Engineer: The site on this bacterial plasmid stabilization protein is mostly helical, with lysines and glutamates interspersed among leucines and isoleucines. How does an antibody Fv accommodate both charges while covering the nonpolar surface?

Target sequence: MKIEIRSSLLKDIKKIQKAQKLRLEEVYLSLKECEEIAQIPNIKKLKGFENFYRIRIGDYRLGLAIEDDMVILLHFLHRKDIYKFFP

Starting Fv: VH: EVQLLESGPELVRLGASVKVSCKASGYTFTHNEIYWVKQSHGKSLEWIGYIFPGNDNTSYNQKFKGKATLTVDKSSSTAFMHLNSLTSEDSAVYYCARSYVNIFTGYYEYYWGQGTSVTVSS VL: DIVMTQAAPSVPVTPGESVSISCRSSKSLAKRYRKTQLYWFLQRPGQSPQLLIYRVSNRYSGVPDRFSGSGSGTAFTLRISKVEAEDVGVYYCMQDQYEPFTFGGGTKLDVK

Backbone model:
Amino acid sequence: MKIEIRSSLLKDIKKIQKAQKLRLEEVYLSLKECEEIAQIPNIKKLKGFENFYRIRIGDYRLGLAIEDDMVILLHFLHRKDIYKFFP
Amino acid sequence: EVQLLESGPELVRLGASVKVSCKASGYTFTHNEIYWVKQSHGKSLEWIGYIFPGNDNTSYNQKFKGKATLTVDKSSSTAFMHLNSLTSEDSAVYYCARSYVNIFTGYYEYYWGQGTSVTVSS
Amino acid sequence: DIVMTQAAPSVPVTPGESVSISCRSSKSLAKRYRKTQLYWFLQRPGQSPQLLIYRVSNRYSGVPDRFSGSGSGTAFTLRISKVEAEDVGVYYCMQDQYEPFTFGGGTKLDVK
Repeated sequence: MKIEIRSSLLKDIKKIQKAQKLRLEEVYLSLKECEEIAQIPNIKKLKGFENFYRIRIGDYRLGLAIEDDMVILLHFLHRKDIYKFFP
Repeated sequence: EVQLLESGPELVRLGASVKVSCKASGYTFTHNEIYWVKQSHGKSLEWIGYIFPGNDNTSYNQKFKGKATLTVDKSSSTAFMHLNSLTSEDSAVYYCARSYVNIFTGYYEYYWGQGTSVTVSS
Repeated sequence: DIVMTQAAPSVPVTPGESVSISCRSSKSLAKRYRKTQLYWFLQRPGQSPQLLIYRVSNRYSGVPDRFSGSGSGTAFTLRISKVEAEDVGVYYCMQDQYEPFTFGGGTKLDVK
């Protein structure tokens, strides 16, 4: 799948430990290889939104949108913080 | 530019304790782990552990649990390694290091301090 | 713990020759969806280690292209083409893919 990385995500990851960045990288590479978003482990669609999903990565959440076959990576934050900013 | 300035050489007695410091500059201290590495006899390198100054999260090599304690002082951008109950086997050079990664560009850094020599005397 | 083995503790070399330094891990560092976290460091006499190669084969900024890394799984190689006198020192491989992070025992490049 094609992936776009927004500046909001780049800002989030500056404060993230290397171990968590590398776990994010694993998910990013798996997203690039997958044909359908439903194949991704620990993914859920956000209630009340058409195109917004989150992927659980330990205590962190990767917030994303899907538009025109593009996966847009928006936020990567601890589960306690992500829903203050995402969607 | 990134610098890690370690404290000076230490000569300490058997059974005593020592605290090595690592002052960081040239980047945001709370954004990256500080790693600690032991070098015995100038050839073997052993990872001791790391501390993440942003939340004080630590991880230790099990060989050094109970021997080493890692802390930070955010106000001075300084990391510390405390070694207790010193023996002759603790005589080594101790490095701090900073690892940086940008997973989207693939850019990596490993910056090392100059090392702190610790000599344990009887 | 993953043991990193550099079988040759020292390699004599003549300036202008090429040399290869081997590193083996006791467990495969290959993992689906994760790039292998295998590094090469040079420690010159009286200095701290400096990064040469990250992720098996990527040269760090400012490292001459006569240095190259290769390998996969359990076997990795640092190649130095056209060795220069300034290449003297001890070369270490390291992995930070699995805790505890571990180093090879080092290979001294002895330039004659």

Analyst: Substitutions let us examine that, though all structures and binding outcomes here are computed, not measured. Numbering is sequential along each chain. Binder residues carry VH or VL, and unprefixed residues belong to the target.

Engineer: The first variant combines VH H31Y in CDR-H1 with VH I103L in CDR-H3. The histidine rests against K14 and K15, the isoleucine against K21, L24 and E25. What happens?

Analyst: It gives a predicted gain and becomes the running best. Both new residues keep those partners, and the VH V101 backbone adds a hydrogen bond to K21. The fit may be closer, but neither substitution can be credited alone.

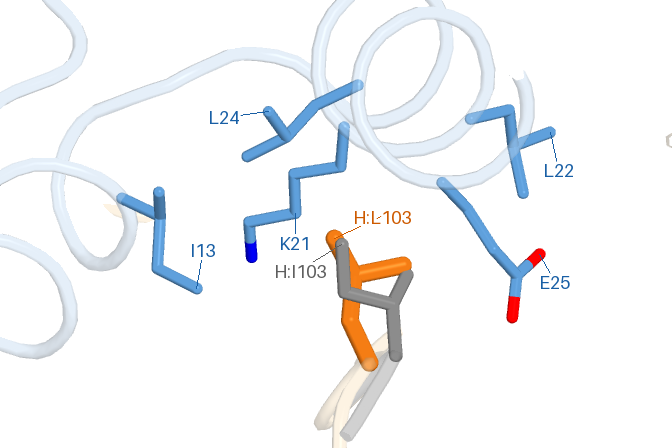
VH I103L among target I13, K21, L22, L24 and E25, with the old side chain gray, the new orange and the target's residues blue. Throughout, dashed lines are the polar contacts of just the one model drawn; the text follows the consensus of the predictions, so the two can differ.

Engineer: VL Y33, in CDR-L1, lies along E26, L29, S30 and E33 and hydrogen-bonds to E33. What about VL Y33F?

Analyst: Another predicted gain, which carries forward. Phenylalanine covers the same residues without the hydrogen bond, so the hydroxyl perhaps never repays the cost of shedding its water.

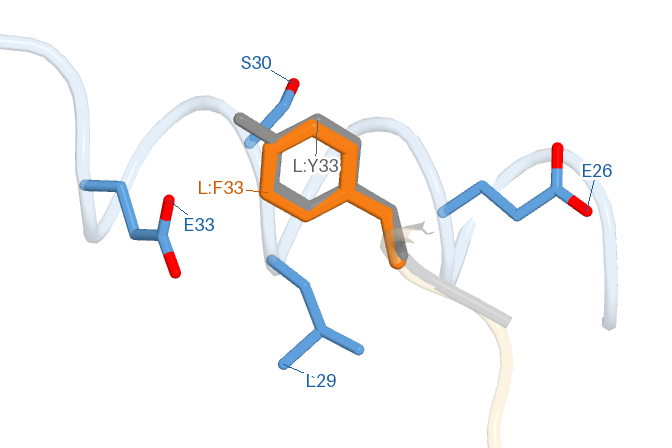
VL Y33F beside target E26, L29, S30 and E33.

Engineer: VH Y108, in CDR-H3, only grazes K18 and L22. How does VH Y108R fare?

Analyst: The predicted loss is large. The Fv takes a different pose, and arginine finds no lasting target contact. The ring may support the loop, or a positive charge may be unwelcome near K18.

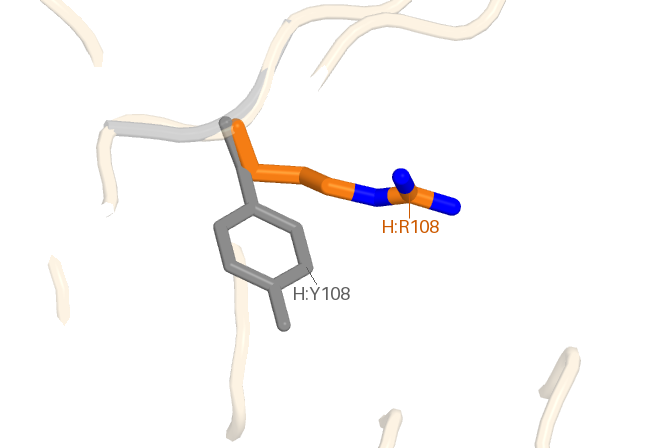
VH Y108R, with the old binder laid onto the new pose and no target residue close enough to draw.

Engineer: Take VH Y31L with VL K35P. The tyrosine covers K14 and K15, while the CDR-L1 lysine brushes E25.

Analyst: That pair brings a predicted loss. Leucine holds only K15, and VH F104 loses L9, although proline now meets E25 and L29. Reduced lysine coverage or a stiffened loop could be responsible.

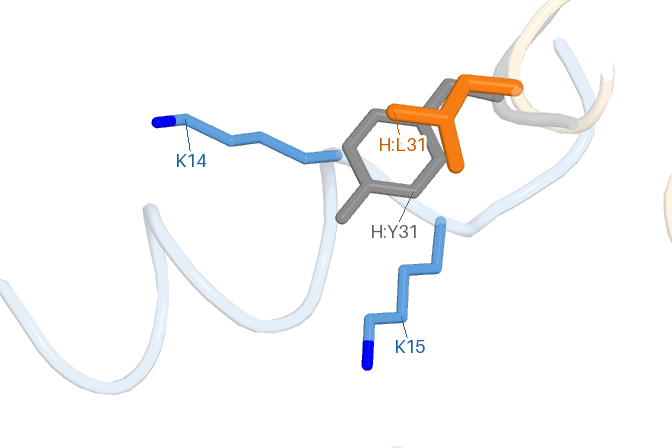
VH Y31L beside target K14 and K15.

Engineer: And VH Y35W with VH Y108H? Both tyrosines lightly touch K18, and the second also L22.

Analyst: Together they cause a large predicted loss. Tryptophan has no persistent target contact, histidine just reaches K18, and VH S99 loses its hydrogen bond to that lysine. The tyrosines may help shape the space around it.

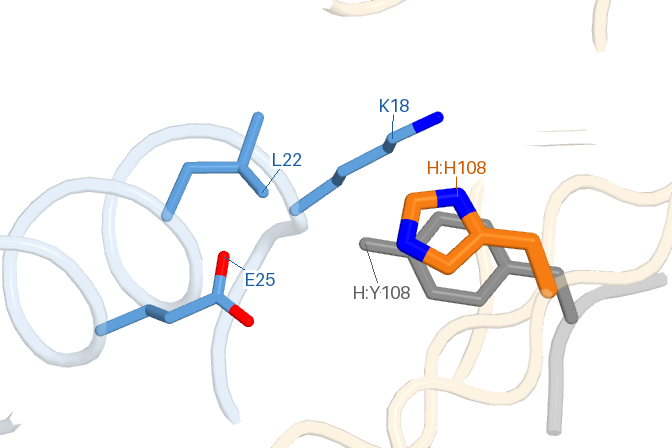
VH Y108H near target K18, L22 and E25.

Engineer: VH F104 reaches from CDR-H3 into a nonpolar patch of I5, L9, L10, I13 and Y28. What does VH F104L do?

Analyst: The prediction is essentially unchanged, so the running best keeps phenylalanine. Leucine merely skims L10, and VH L103 loses L24. The contacts don't explain why this costs so little.

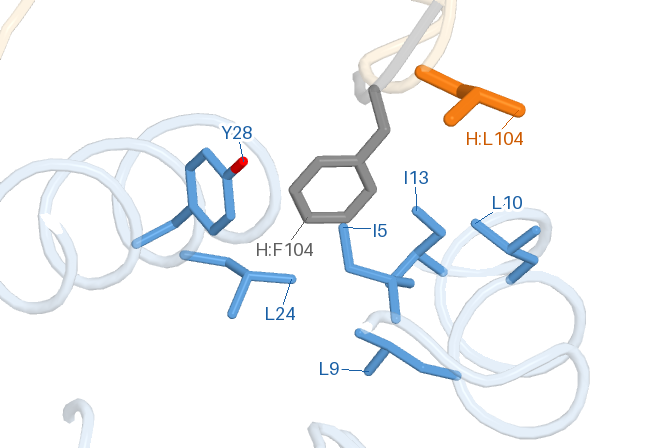
VH F104L facing target I5, L9, L10, I13, L24 and Y28.

Engineer: Consider VH S99Y with VL F33W. The CDR-H3 serine hydrogen-bonds to K18, and the phenylalanine spans E26, L29, S30 and E33.

Analyst: A large predicted loss follows. The pose shifts, tyrosine hardly touches K18, and VH N57 stops packing against Q17, though tryptophan retains the ring's partners. Added bulk at either position could displace the Fv.

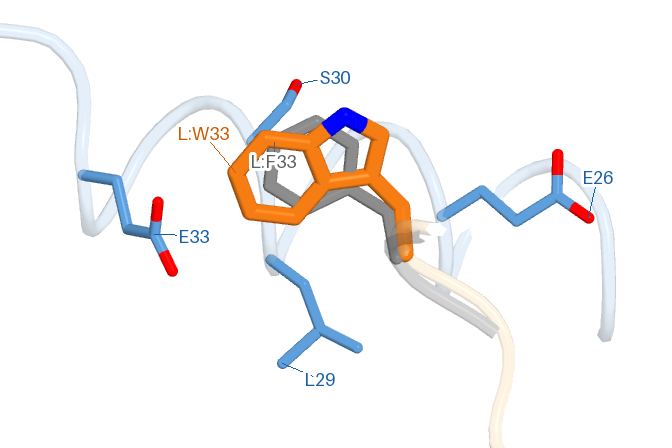
VL F33W against target E26, L29, S30 and E33.

Engineer: VL R55, in CDR-L2, forms a salt bridge with E25. What comes of VL R55Y?

Analyst: It produces a large predicted loss, with no reliable pose. Tyrosine cannot supply the positive charge, which suggests that this pairing helps anchor the Fv.

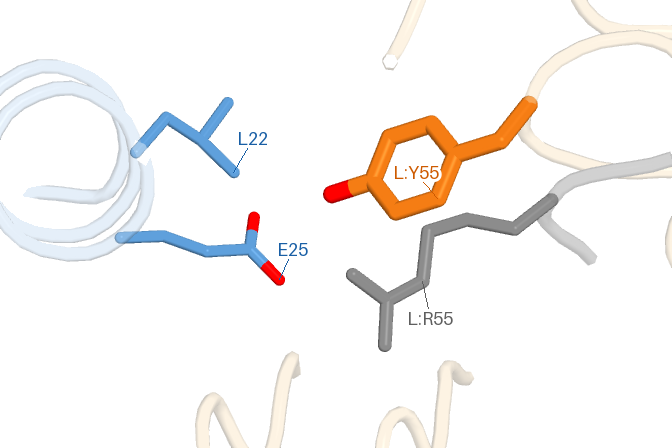
VL R55Y near target L22 and E25.

Engineer: In CDR-H2, VH Y50 grazes Q17, while VH N57 packs against it and hydrogen-bonds to it. Suppose we take VH Y50N with VH N57Q.

Analyst: Predicted binding holds level, and the pair is not adopted. The new asparagine makes no consistent target contact, but glutamine preserves the hydrogen bond to Q17. Keeping an amide there may be enough.

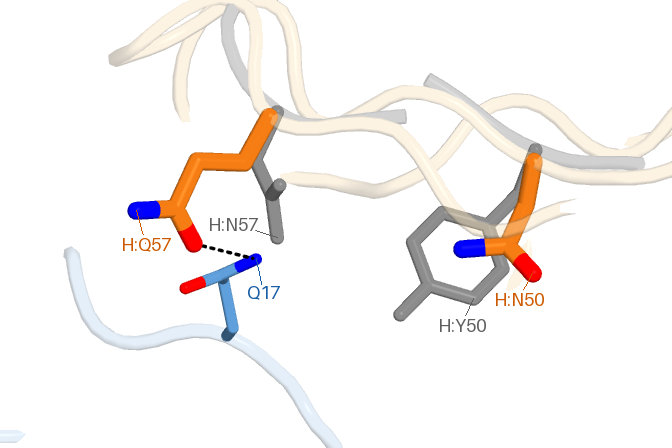
VH N57Q and VH Y50N near target Q17.

Engineer: What about VH N57K with VH L103H? These replace that partner of Q17 and the leucine against K21, L24 and E25.

Analyst: The result is a large predicted loss, and no dependable pose emerges. Lysine adds positive charge near a lysine-rich stretch, and histidine puts a polar ring near L24. Either could be at fault.

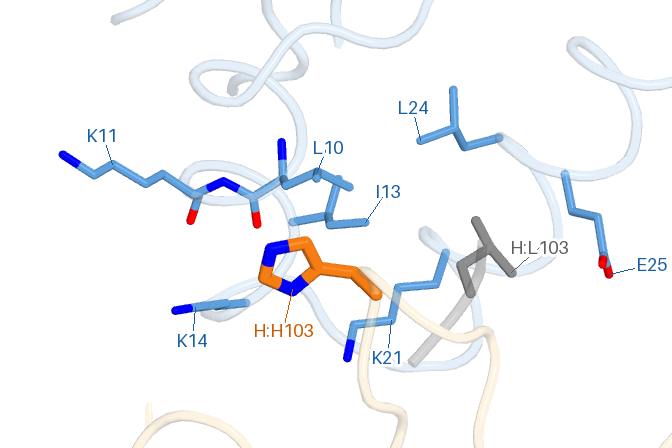
VH L103H laid onto the earlier pose, among target L10, K11, I13, K14, K21, L24 and E25.

Engineer: VL Q37, in CDR-L1, sits against L22. How does VL Q37N compare?

Analyst: Removing one methylene means a large predicted loss. Asparagine scarcely reaches L22, VL K31 loses its salt bridge with E26, and VL F33 comes off E26 too. Glutamine's length apparently helps seat the loop.

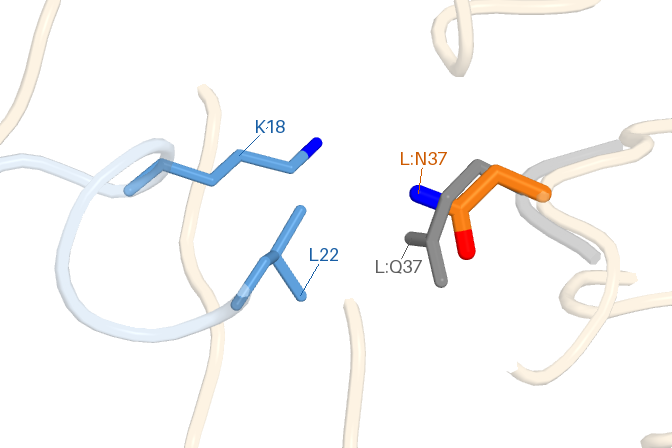
VL Q37N near target K18 and L22.

Engineer: Now VH N57T with VL R32Y. The asparagine bonds to Q17, and the CDR-L1 arginine only brushes E33 in the running best.

Analyst: This variant shows a predicted loss. Threonine touches Q17 without the hydrogen bond, and tyrosine remains marginal at E33. The missing bond or the missing charge could account for it.

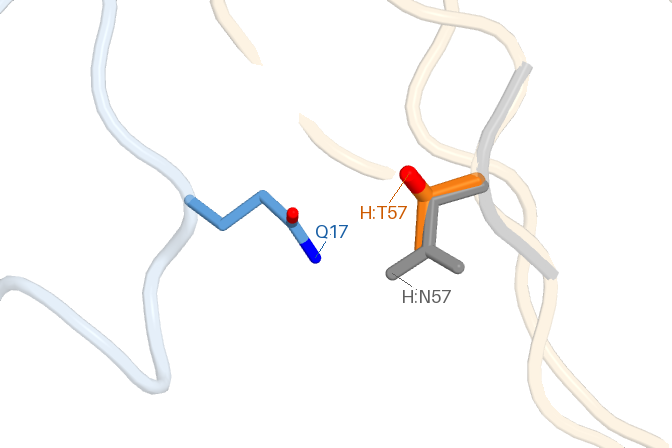
VH N57T beside target Q17.

Engineer: VH N32, in CDR-H1, has only faint contact with K21. What is predicted for VH N32H?

Analyst: A large loss, with no trustworthy pose. So slight a contact doesn't explain it, though the ring might disturb the loop's shape.

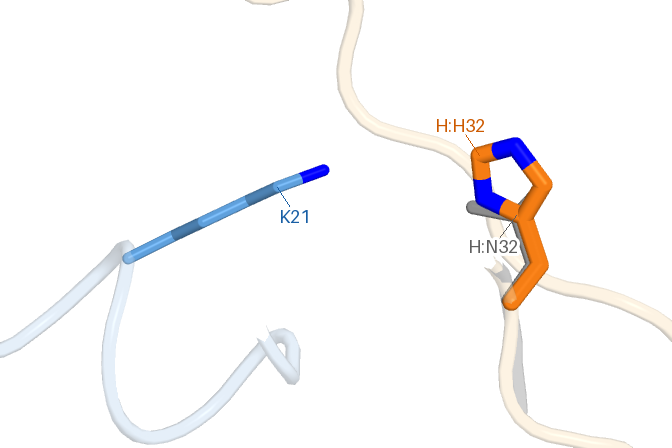
VH N32H laid onto the earlier pose, near target K21.

Engineer: VH E33, also in CDR-H1, lies against Q17 and K18 and hydrogen-bonds to the K18 backbone. Pair VH E33I with VH N57F, which replaces the amide bonded to Q17.

Analyst: There the prediction is a large loss. Isoleucine contacts K18 and phenylalanine contacts Q17, but both hydrogen bonds disappear. Nonpolar packing seems a poor replacement on this polar stretch.

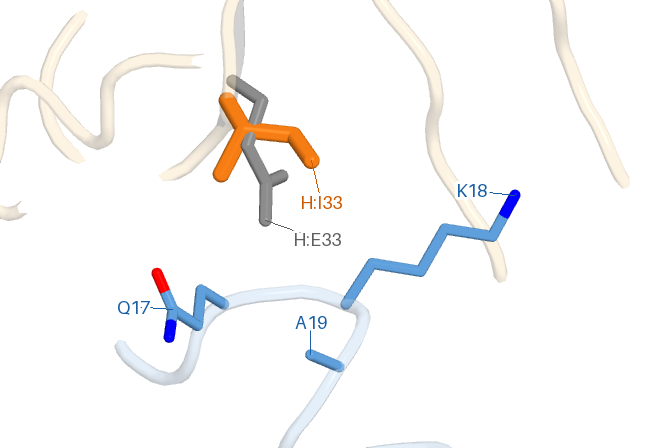
VH E33I beside target Q17, K18 and A19.

Engineer: Back at VH S99, with its hydrogen bond to K18, what does VH S99D give?

Analyst: A predicted gain, making this the running best. Aspartate forms a salt bridge with K18, which also pairs with VL D96. It probably suits the position by adding complementary charge with little bulk.

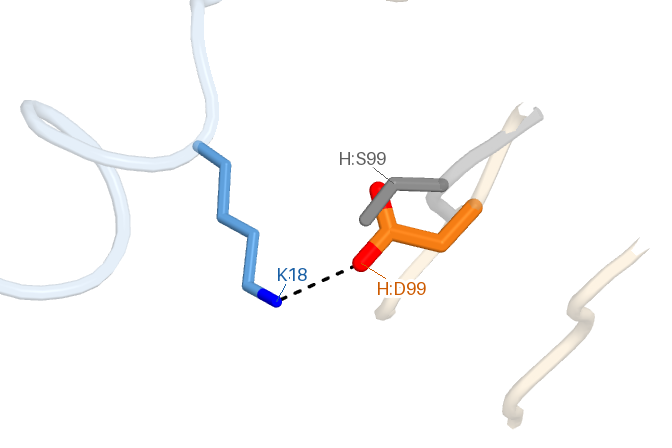
VH S99D beside target K18.

Engineer: VL T36, in CDR-L1, has no regular contact with the target. And VL T36I?

Analyst: It makes no appreciable predicted difference, so threonine stays. Isoleucine also stays clear of the target, which may be why, although VH D99 gains some packing against K18.

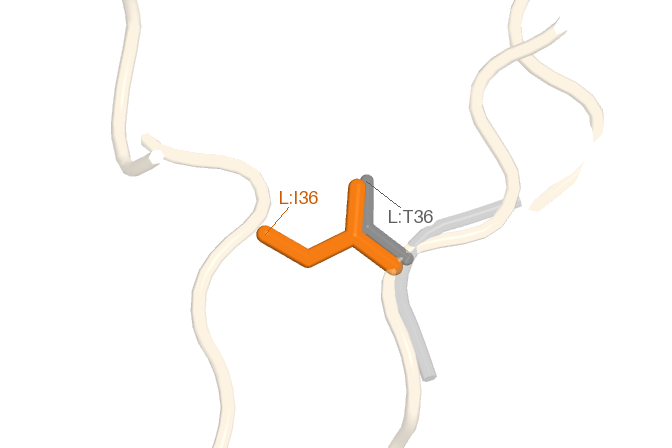
VL T36I, with no target residue close enough to draw.

Engineer: What if VH Y31R replaces the ring covering K14 and K15?

Analyst: Predicted binding suffers a loss. Arginine packs only against K14 and brings its positive charge close to that lysine's. Repulsion is plausible, and, as with leucine here, one lysine goes uncovered.

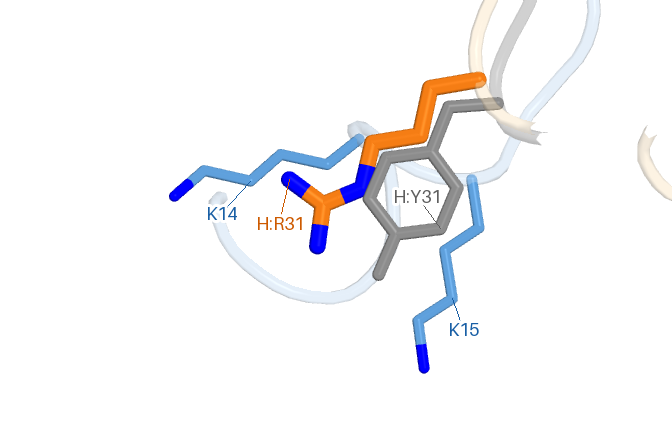
VH Y31R beside target K14 and K15.

Engineer: Which design is best overall?

Analyst: The one carrying VH H31Y, VH S99D, VH I103L and VL Y33F. It shows a large predicted gain over the start, with a confidently modelled interface.

Final Fv: VH: EVQLLESGPELVRLGASVKVSCKASGYTFTYNEIYWVKQSHGKSLEWIGYIFPGNDNTSYNQKFKGKATLTVDKSSSTAFMHLNSLTSEDSAVYYCARDYVNLFTGYYEYYWGQGTSVTVSS VL: DIVMTQAAPSVPVTPGESVSISCRSSKSLAKRFRKTQLYWFLQRPGQSPQLLIYRVSNRYSGVPDRFSGSGSGTAFTLRISKVEAEDVGVYYCMQDQYEPFTFGGGTKLDVK

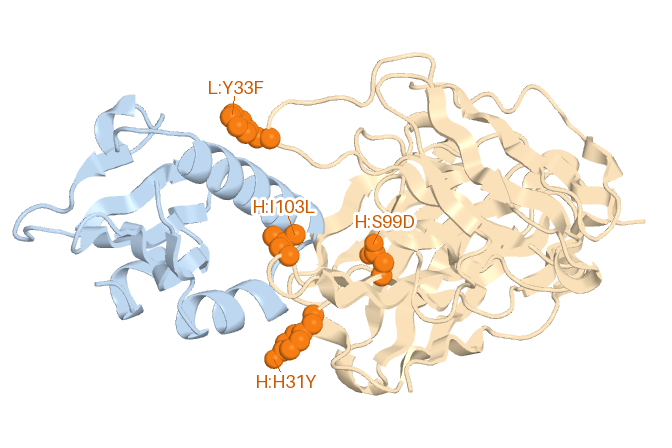
The whole final complex, with the target pale blue, the binder pale orange and side chains that differ from the start as orange spheres.

Engineer: So what does this target want from a binder?

Analyst: The predictions favor charges matched locally: acidic VH D99 and VL D96 around K18, basic VL R55 at E25, and VL K31 and VL R34 at E26. Near Q17 and K18 they favor hydrogen-bonding groups, namely VH E33, VL Y39 and an amide at VH 57.

For packing, the preferred design has tyrosine at VH 31 across K14 and K15, leucine at VH 103, phenylalanine at VL 33 and glutamine at VL 37 reaching L22. VH F104 covers the nonpolar patch, though leucine does about as well.

The predictions argue against positive charge beside K14, against stripping the polar partners from Q17 and K18, and against removing the arginine at E25. They also favor keeping VH N32 and VH Y108, since a residue with little target contact can still be costly to replace.